# Side-chain replacements in a minibinder against TonB

The starting design was a 69-residue minibinder that lay against its target through a short strand, the flanking loops and its third helix. The target was the energy transducer TonB from Betaproteobacteria.

Target sequence: MVDAANCAKPDYPRNAQRNGDTGTVTLALLIGTDGRVADSKVEKSSGFRELDRAAQVGLGLCRFKPATIDGVPQQSWTRMQYLWSLDE

Starting design: MSFAKVRFLDMSDEDWDKAIEAFEKIVEEKGDKLSPEELIERFKEEEEKKGNQNAENLGLVFLMMYQAQ

All structures and outcomes described here were computed from models of the interface, and none was measured.

Binder Lys5, Arg7 and Leu9 formed backbone hydrogen bonds with target Leu83, Gln81 and Arg79, respectively. Binder Phe8, Asn57 and Leu60 gathered around target Phe64, while binder Met64 rested on target Cys7, Ala8, Lys9 and Leu59. Each round compared one replacement in the binder with the parent, the best design up to that point.

## Leucine 9 to proline

Predicted binding deteriorated sharply with leucine 9 to proline. The loop leucine had lain against target Arg79, Met80 and Gln81, whereas the variant could not be placed reliably. Proline lacks an amide hydrogen and restricts the backbone, which probably disrupted the pairing with Arg79.

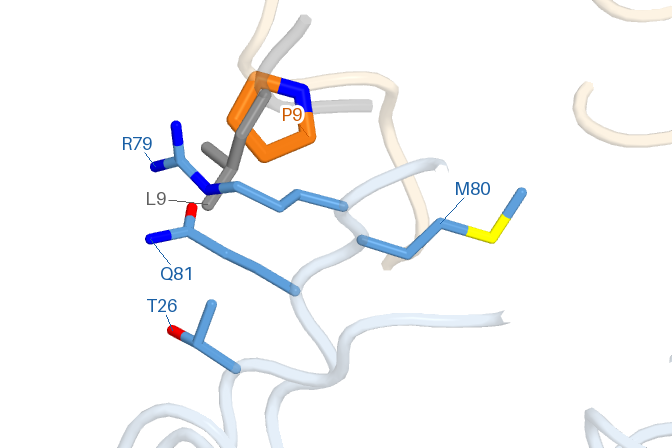
Leucine 9 to proline, with the old side chain gray, the new one orange, and target Thr26, Arg79, Met80 and Gln81 blue. In every panel, a dashed line is a polar contact in that particular model; the description keeps to bonds found in a majority of the models.

## Leucine 60 to threonine

Leucine 60 to threonine gave a binder likely on par with the parent, which was retained. This third-helix position traded contact with target Phe64 for Cys7, and binder Asp10 lost its hydrogen bond to target Arg79. The new contact may have offset the losses.

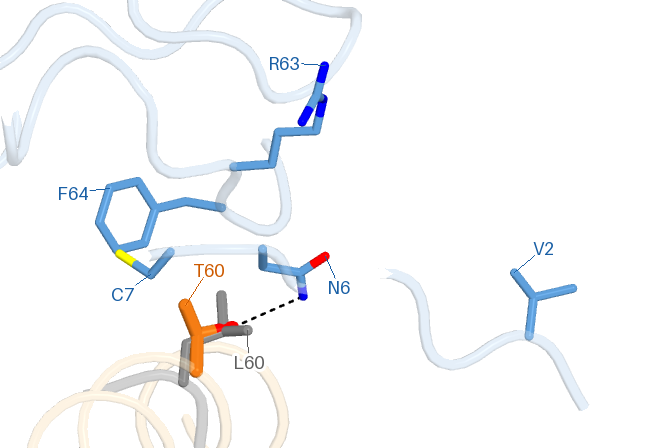
Leucine 60 to threonine, with target Cys7, Phe64 and nearby residues.

## Asparagine 57 to tryptophan

Taken alone, asparagine 57 to tryptophan was expected to loosen binding greatly. The asparagine, in the third helix, had touched target Phe64 and Lys65 and hydrogen-bonded to the Lys65 backbone. No dependable arrangement emerged with tryptophan, whose large ring presumably could not reproduce that polar fit.

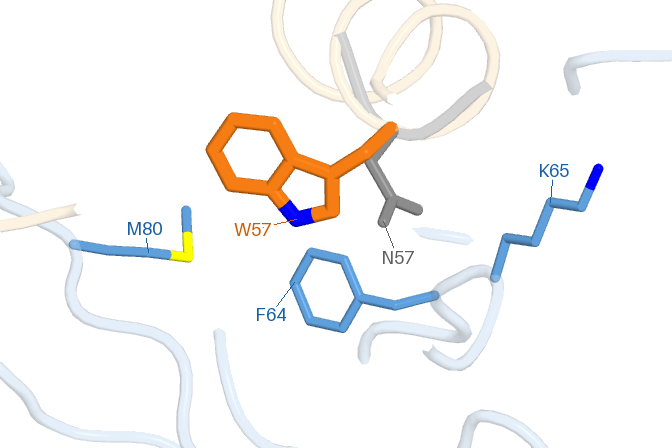
Asparagine 57 to tryptophan, overlaid on the parent's pose, with target Phe64, Lys65 and Met80.

## Isoleucine 40 to alanine

With isoleucine 40 to alanine, the design was modelled to bind more strongly and became the new parent. The isoleucine, in the second helix, had made no consistent target contact, but alanine met target Val2. A smaller side chain may have let the target's N-terminus approach, although binder Glu37 now lay near the similarly charged target Asp3.

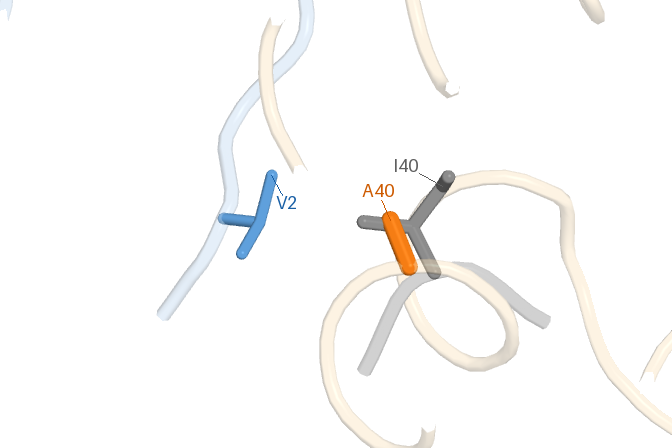
Isoleucine 40 to alanine, with target Val2.

## Methionine 64 to leucine

Methionine 64 to leucine looked like a step backward in the predictions. Both side chains reached from the third helix to target Cys7, Ala8 and Lys9, so the contacts did not explain the difference. Flexible, unbranched methionine may have followed this loop more closely.

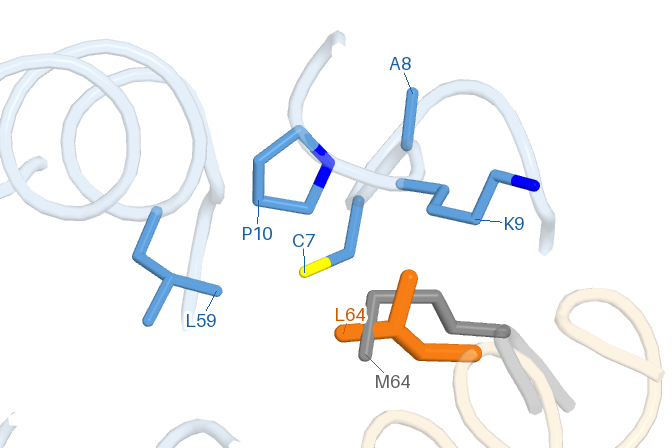
Methionine 64 to leucine, with target Cys7 through Pro10 and Leu59.

## Lysine 5 to leucine

The lysine 5 to leucine variant was predicted to bind better, and Leu5 joined Ala40 in the parent. This loop position gave up a hydrogen bond to target Ser85 and a salt bridge with Asp87, kept its backbone bond to Leu83, and shifted its packing from Leu83 to Tyr82. Covering the aromatic ring was perhaps worth more than polar links for which water competes.

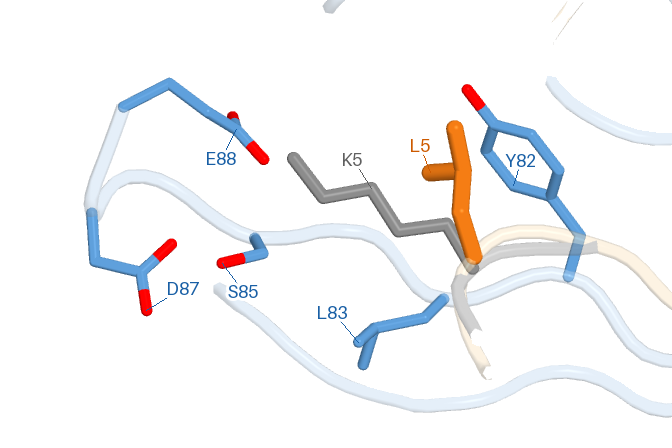
Lysine 5 to leucine, with target Tyr82, Leu83, Ser85, Asp87 and Glu88.

## Phenylalanine 8 to proline

Computed binding fell steeply with phenylalanine 8 to proline. The phenylalanine had sat among target Phe64, Thr78 and Met80, whereas proline only grazed Arg79 and Met80. The replacement probably both emptied a hydrophobic site and distorted the binder's strand.

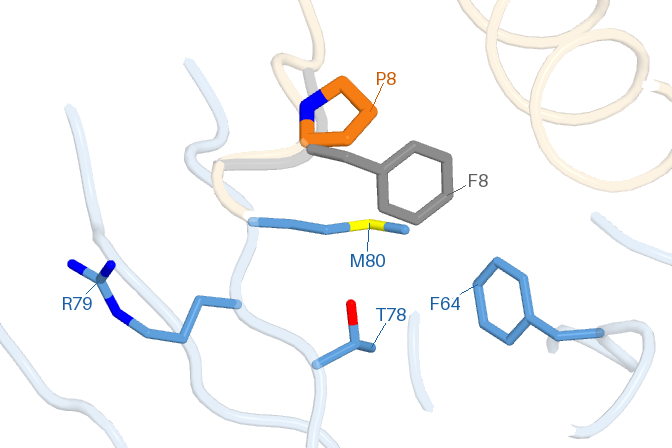
Phenylalanine 8 to proline, with target Phe64, Thr78, Arg79 and Met80.

## Leucine 60 to threonine, alongside Leu5 and Ala40

Repeated in the current parent, leucine 60 to threonine likely made a much poorer binder. Leucine now touched both Val2 and Phe64 of the target, while threonine reached only Asn6, and binder Leu5 lost target Tyr82. The leucine's added role at Val2 may explain why a previously neutral replacement had become costly.

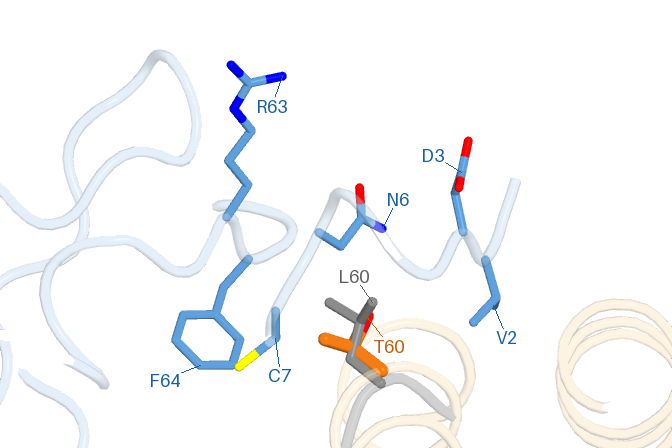
Leucine 60 to threonine, with target Val2, Asn6, Phe64 and their neighbours.

## Alanine 40 to leucine

On its own, alanine 40 to leucine was expected to make binding far less tight. Position 40 lost its contact with target Val2, and binder Glu41 and Leu5 parted from target Met1 and Tyr82, respectively. Together with the original isoleucine, this suggested that bulky side chains fitted poorly here.

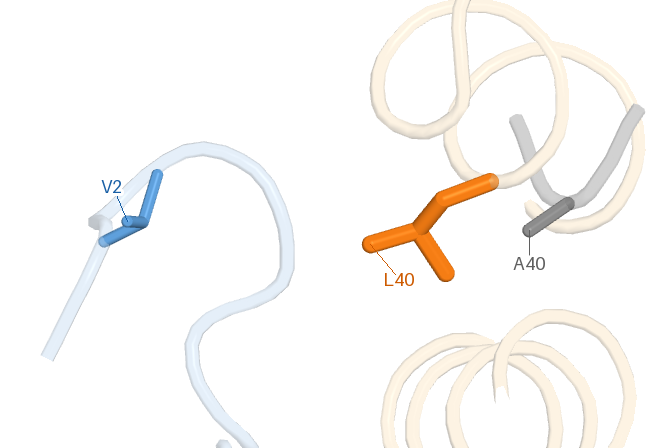
Alanine 40 to leucine, with target Val2.

## Glycine 59 to phenylalanine

With glycine 59 to phenylalanine, modelled binding was much weaker than the parent's. The third-helix glycine had just brushed target Val2, and phenylalanine found no lasting contact, while binder Phe8 lost target Thr78. The added ring may have disturbed the surrounding packing.

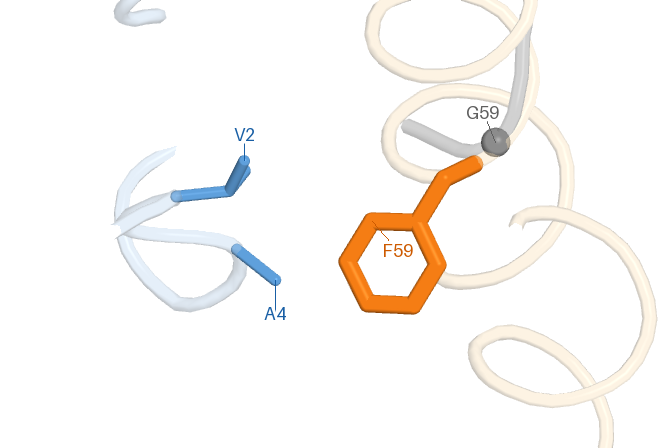
Glycine 59 to phenylalanine, with target Val2 and Ala4.

## Asparagine 57 to serine

Asparagine 57 to serine appeared in the predictions as a major setback. The parent's contacts with target Phe64 and Lys65 gave way to an uncertain placement of the binder. Although polar, serine may have been too short to bond to the Lys65 backbone. With tryptophan also disfavored, both size and hydrogen-bond geometry seemed to matter.

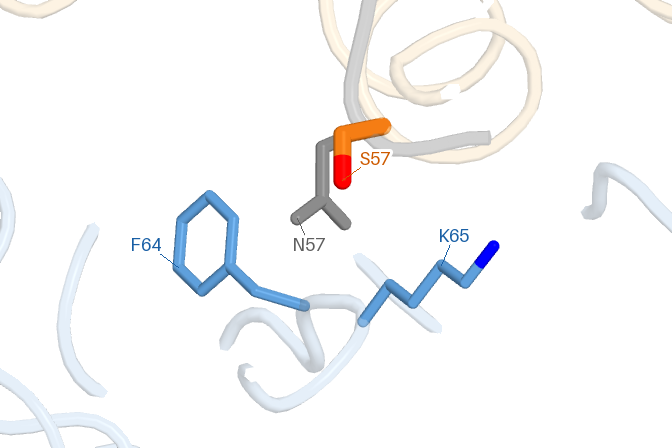
Asparagine 57 to serine, with target Phe64 and Lys65.

## Methionine 64 to tryptophan

The methionine 64 to tryptophan variant was predicted to bind far worse. Methionine lay against target Cys7, Lys9 and Pro10 in this parent, but the variant yielded no trustworthy complex. The rigid indole was probably too large for the site.

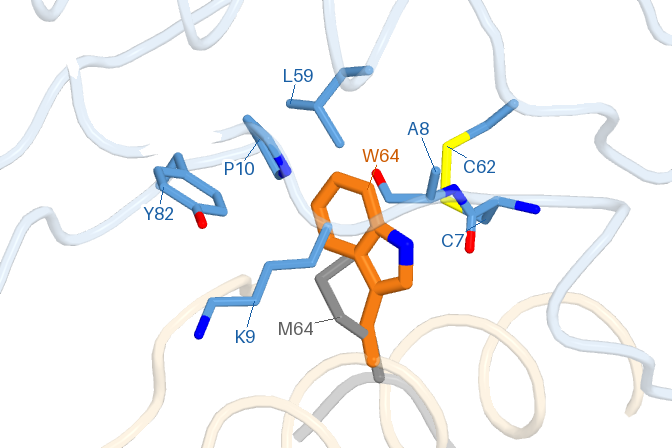
Methionine 64 to tryptophan, with target Cys7 through Pro10, Leu59, Cys62 and Tyr82.

## Methionine 64 to aspartate

Computed binding also deteriorated severely with methionine 64 to aspartate. The methionine's packing against target Cys7, Lys9 and Pro10 had no reliable counterpart, as the variant's position was uncertain. A short, charged side chain would be costly to bury there, even near Lys9.

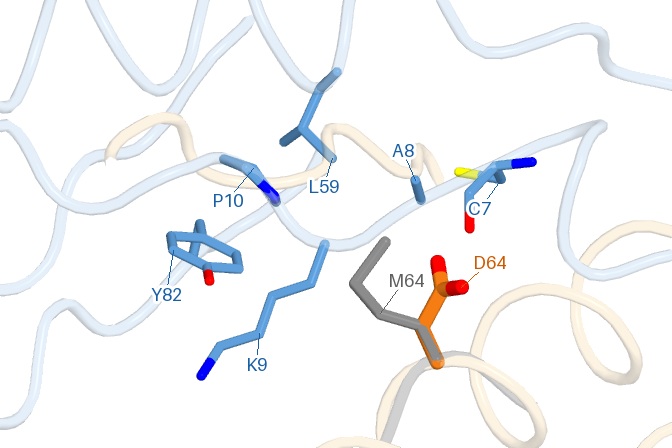
Methionine 64 to aspartate, overlaid on the parent's pose, with target Cys7 through Pro10, Leu59 and Tyr82.

## Aspartate 10 to threonine

Aspartate 10 to threonine likely produced a far poorer binder than the parent. Threonine touched target Thr78 and Arg79 but lacked the loop aspartate's hydrogen bond to the Arg79 backbone. That loss may have contributed, although the same bond had disappeared without evident cost in the second round.

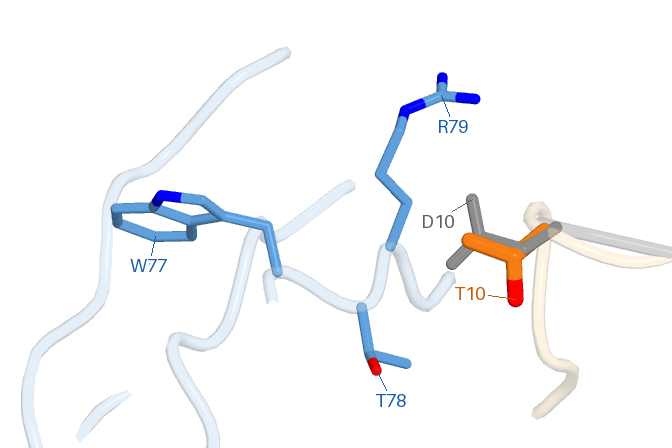
Aspartate 10 to threonine, with target Trp77, Thr78 and Arg79.

## Glutamate 37 to leucine

By itself, glutamate 37 to leucine was expected to weaken binding greatly. It removed a second-helix negative charge beside target Asp3 and made contact with Val2. Binder Glu56 also gained a hydrogen bond to the backbone of target Met1, while binder Leu63 lost target Asp3. These mostly favorable-looking changes did not account for the result.

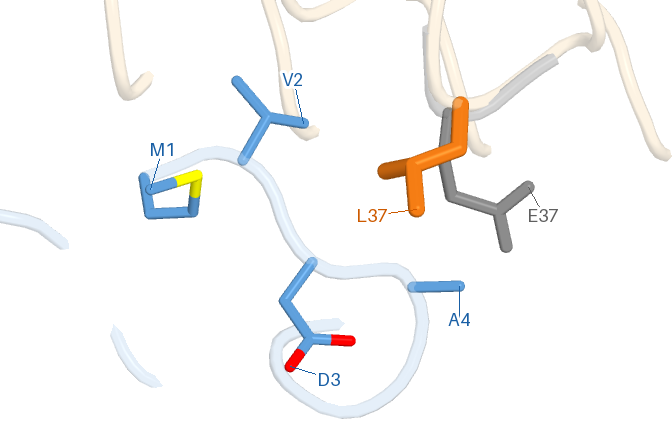
Glutamate 37 to leucine, with target Met1, Val2, Asp3 and Ala4.

## Leucine 9 to tyrosine

With leucine 9 to tyrosine, the design was modelled to bind much less strongly. Tyrosine preserved the backbone bond to target Arg79 and the contacts with Arg79, Met80 and Gln81, but neighbouring binder Phe8 lost target Thr78. The larger ring may have shifted the strand, though the contacts left the size of the effect unexplained.

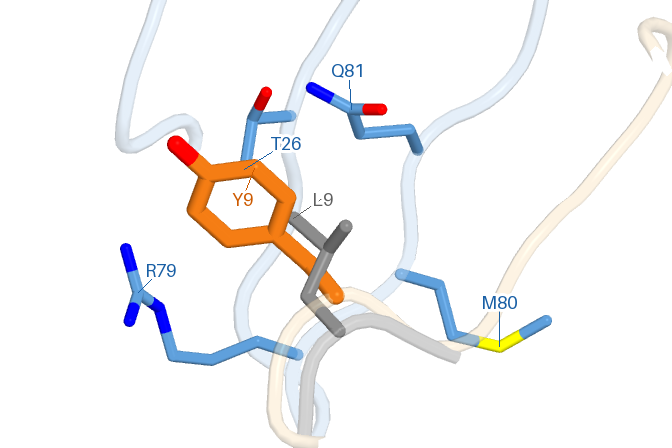
Leucine 9 to tyrosine, with target Thr26, Arg79, Met80 and Gln81.

## Methionine 1 to leucine

Methionine 1 to leucine looked like an improvement in predicted binding and was carried forward. Neither residue, at the tip of the binder's N-terminal loop, consistently touched the target. Binder Leu5 gained contact with target Lys9, and binder Asp10 stopped packing against target Arg79. Any benefit was presumably indirect.

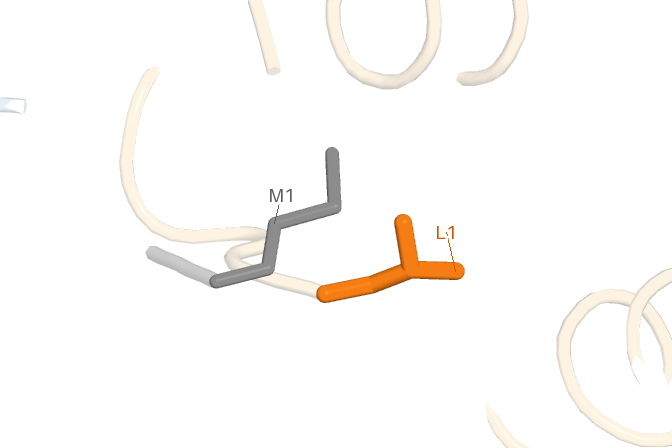
Methionine 1 to leucine, with no target residue near enough to be drawn.

## The design with Leu1, Leu5 and Ala40

The best design combined methionine 1 to leucine, lysine 5 to leucine and isoleucine 40 to alanine. It was predicted to bind far better than the starting design, and its interface was modelled with confidence.

Final design: LSFALVRFLDMSDEDWDKAIEAFEKIVEEKGDKLSPEELAERFKEEEEKKGNQNAENLGLVFLMMYQAQ

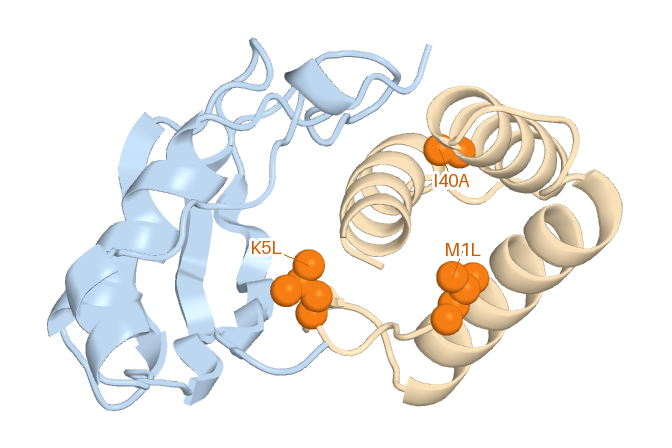
The final complex, with the target pale blue, the binder pale orange, and the side chains that differ from the start as orange spheres.

## What the predictions favored against TonB

The predictions favored backbone pairing from binder positions 5, 7 and 9 to the target strand spanning Arg79 to Leu83. Leucine was preferred at positions 5 and 9, phenylalanine at 8 and aspartate at 10. In the third helix, they favored hydrogen-bonding Asn57 and hydrophobic Leu60 beside target Phe64, and flexible Met64 against the target loop around Cys7 and Lys9. A small residue at binder position 40 appeared to accommodate target Val2, which binder Lys44, Leu60 and Leu63 also contacted in the final design. Leucine was preferred at position 1 for no clear structural reason.

The changes to avoid, by the same predictions, were proline at binder positions 8 and 9, added bulk at 9, 40 and 59, and a much larger or smaller residue at 57. Threonine at 10 was also disfavored, as were threonine at 60 once target Val2 was engaged and branched, aromatic or acidic residues at 64. Charge alone was a poor guide: predicted binding improved when the salt bridge at position 5 was surrendered, and fell sharply when leucine removed the apparent repulsion at position 37.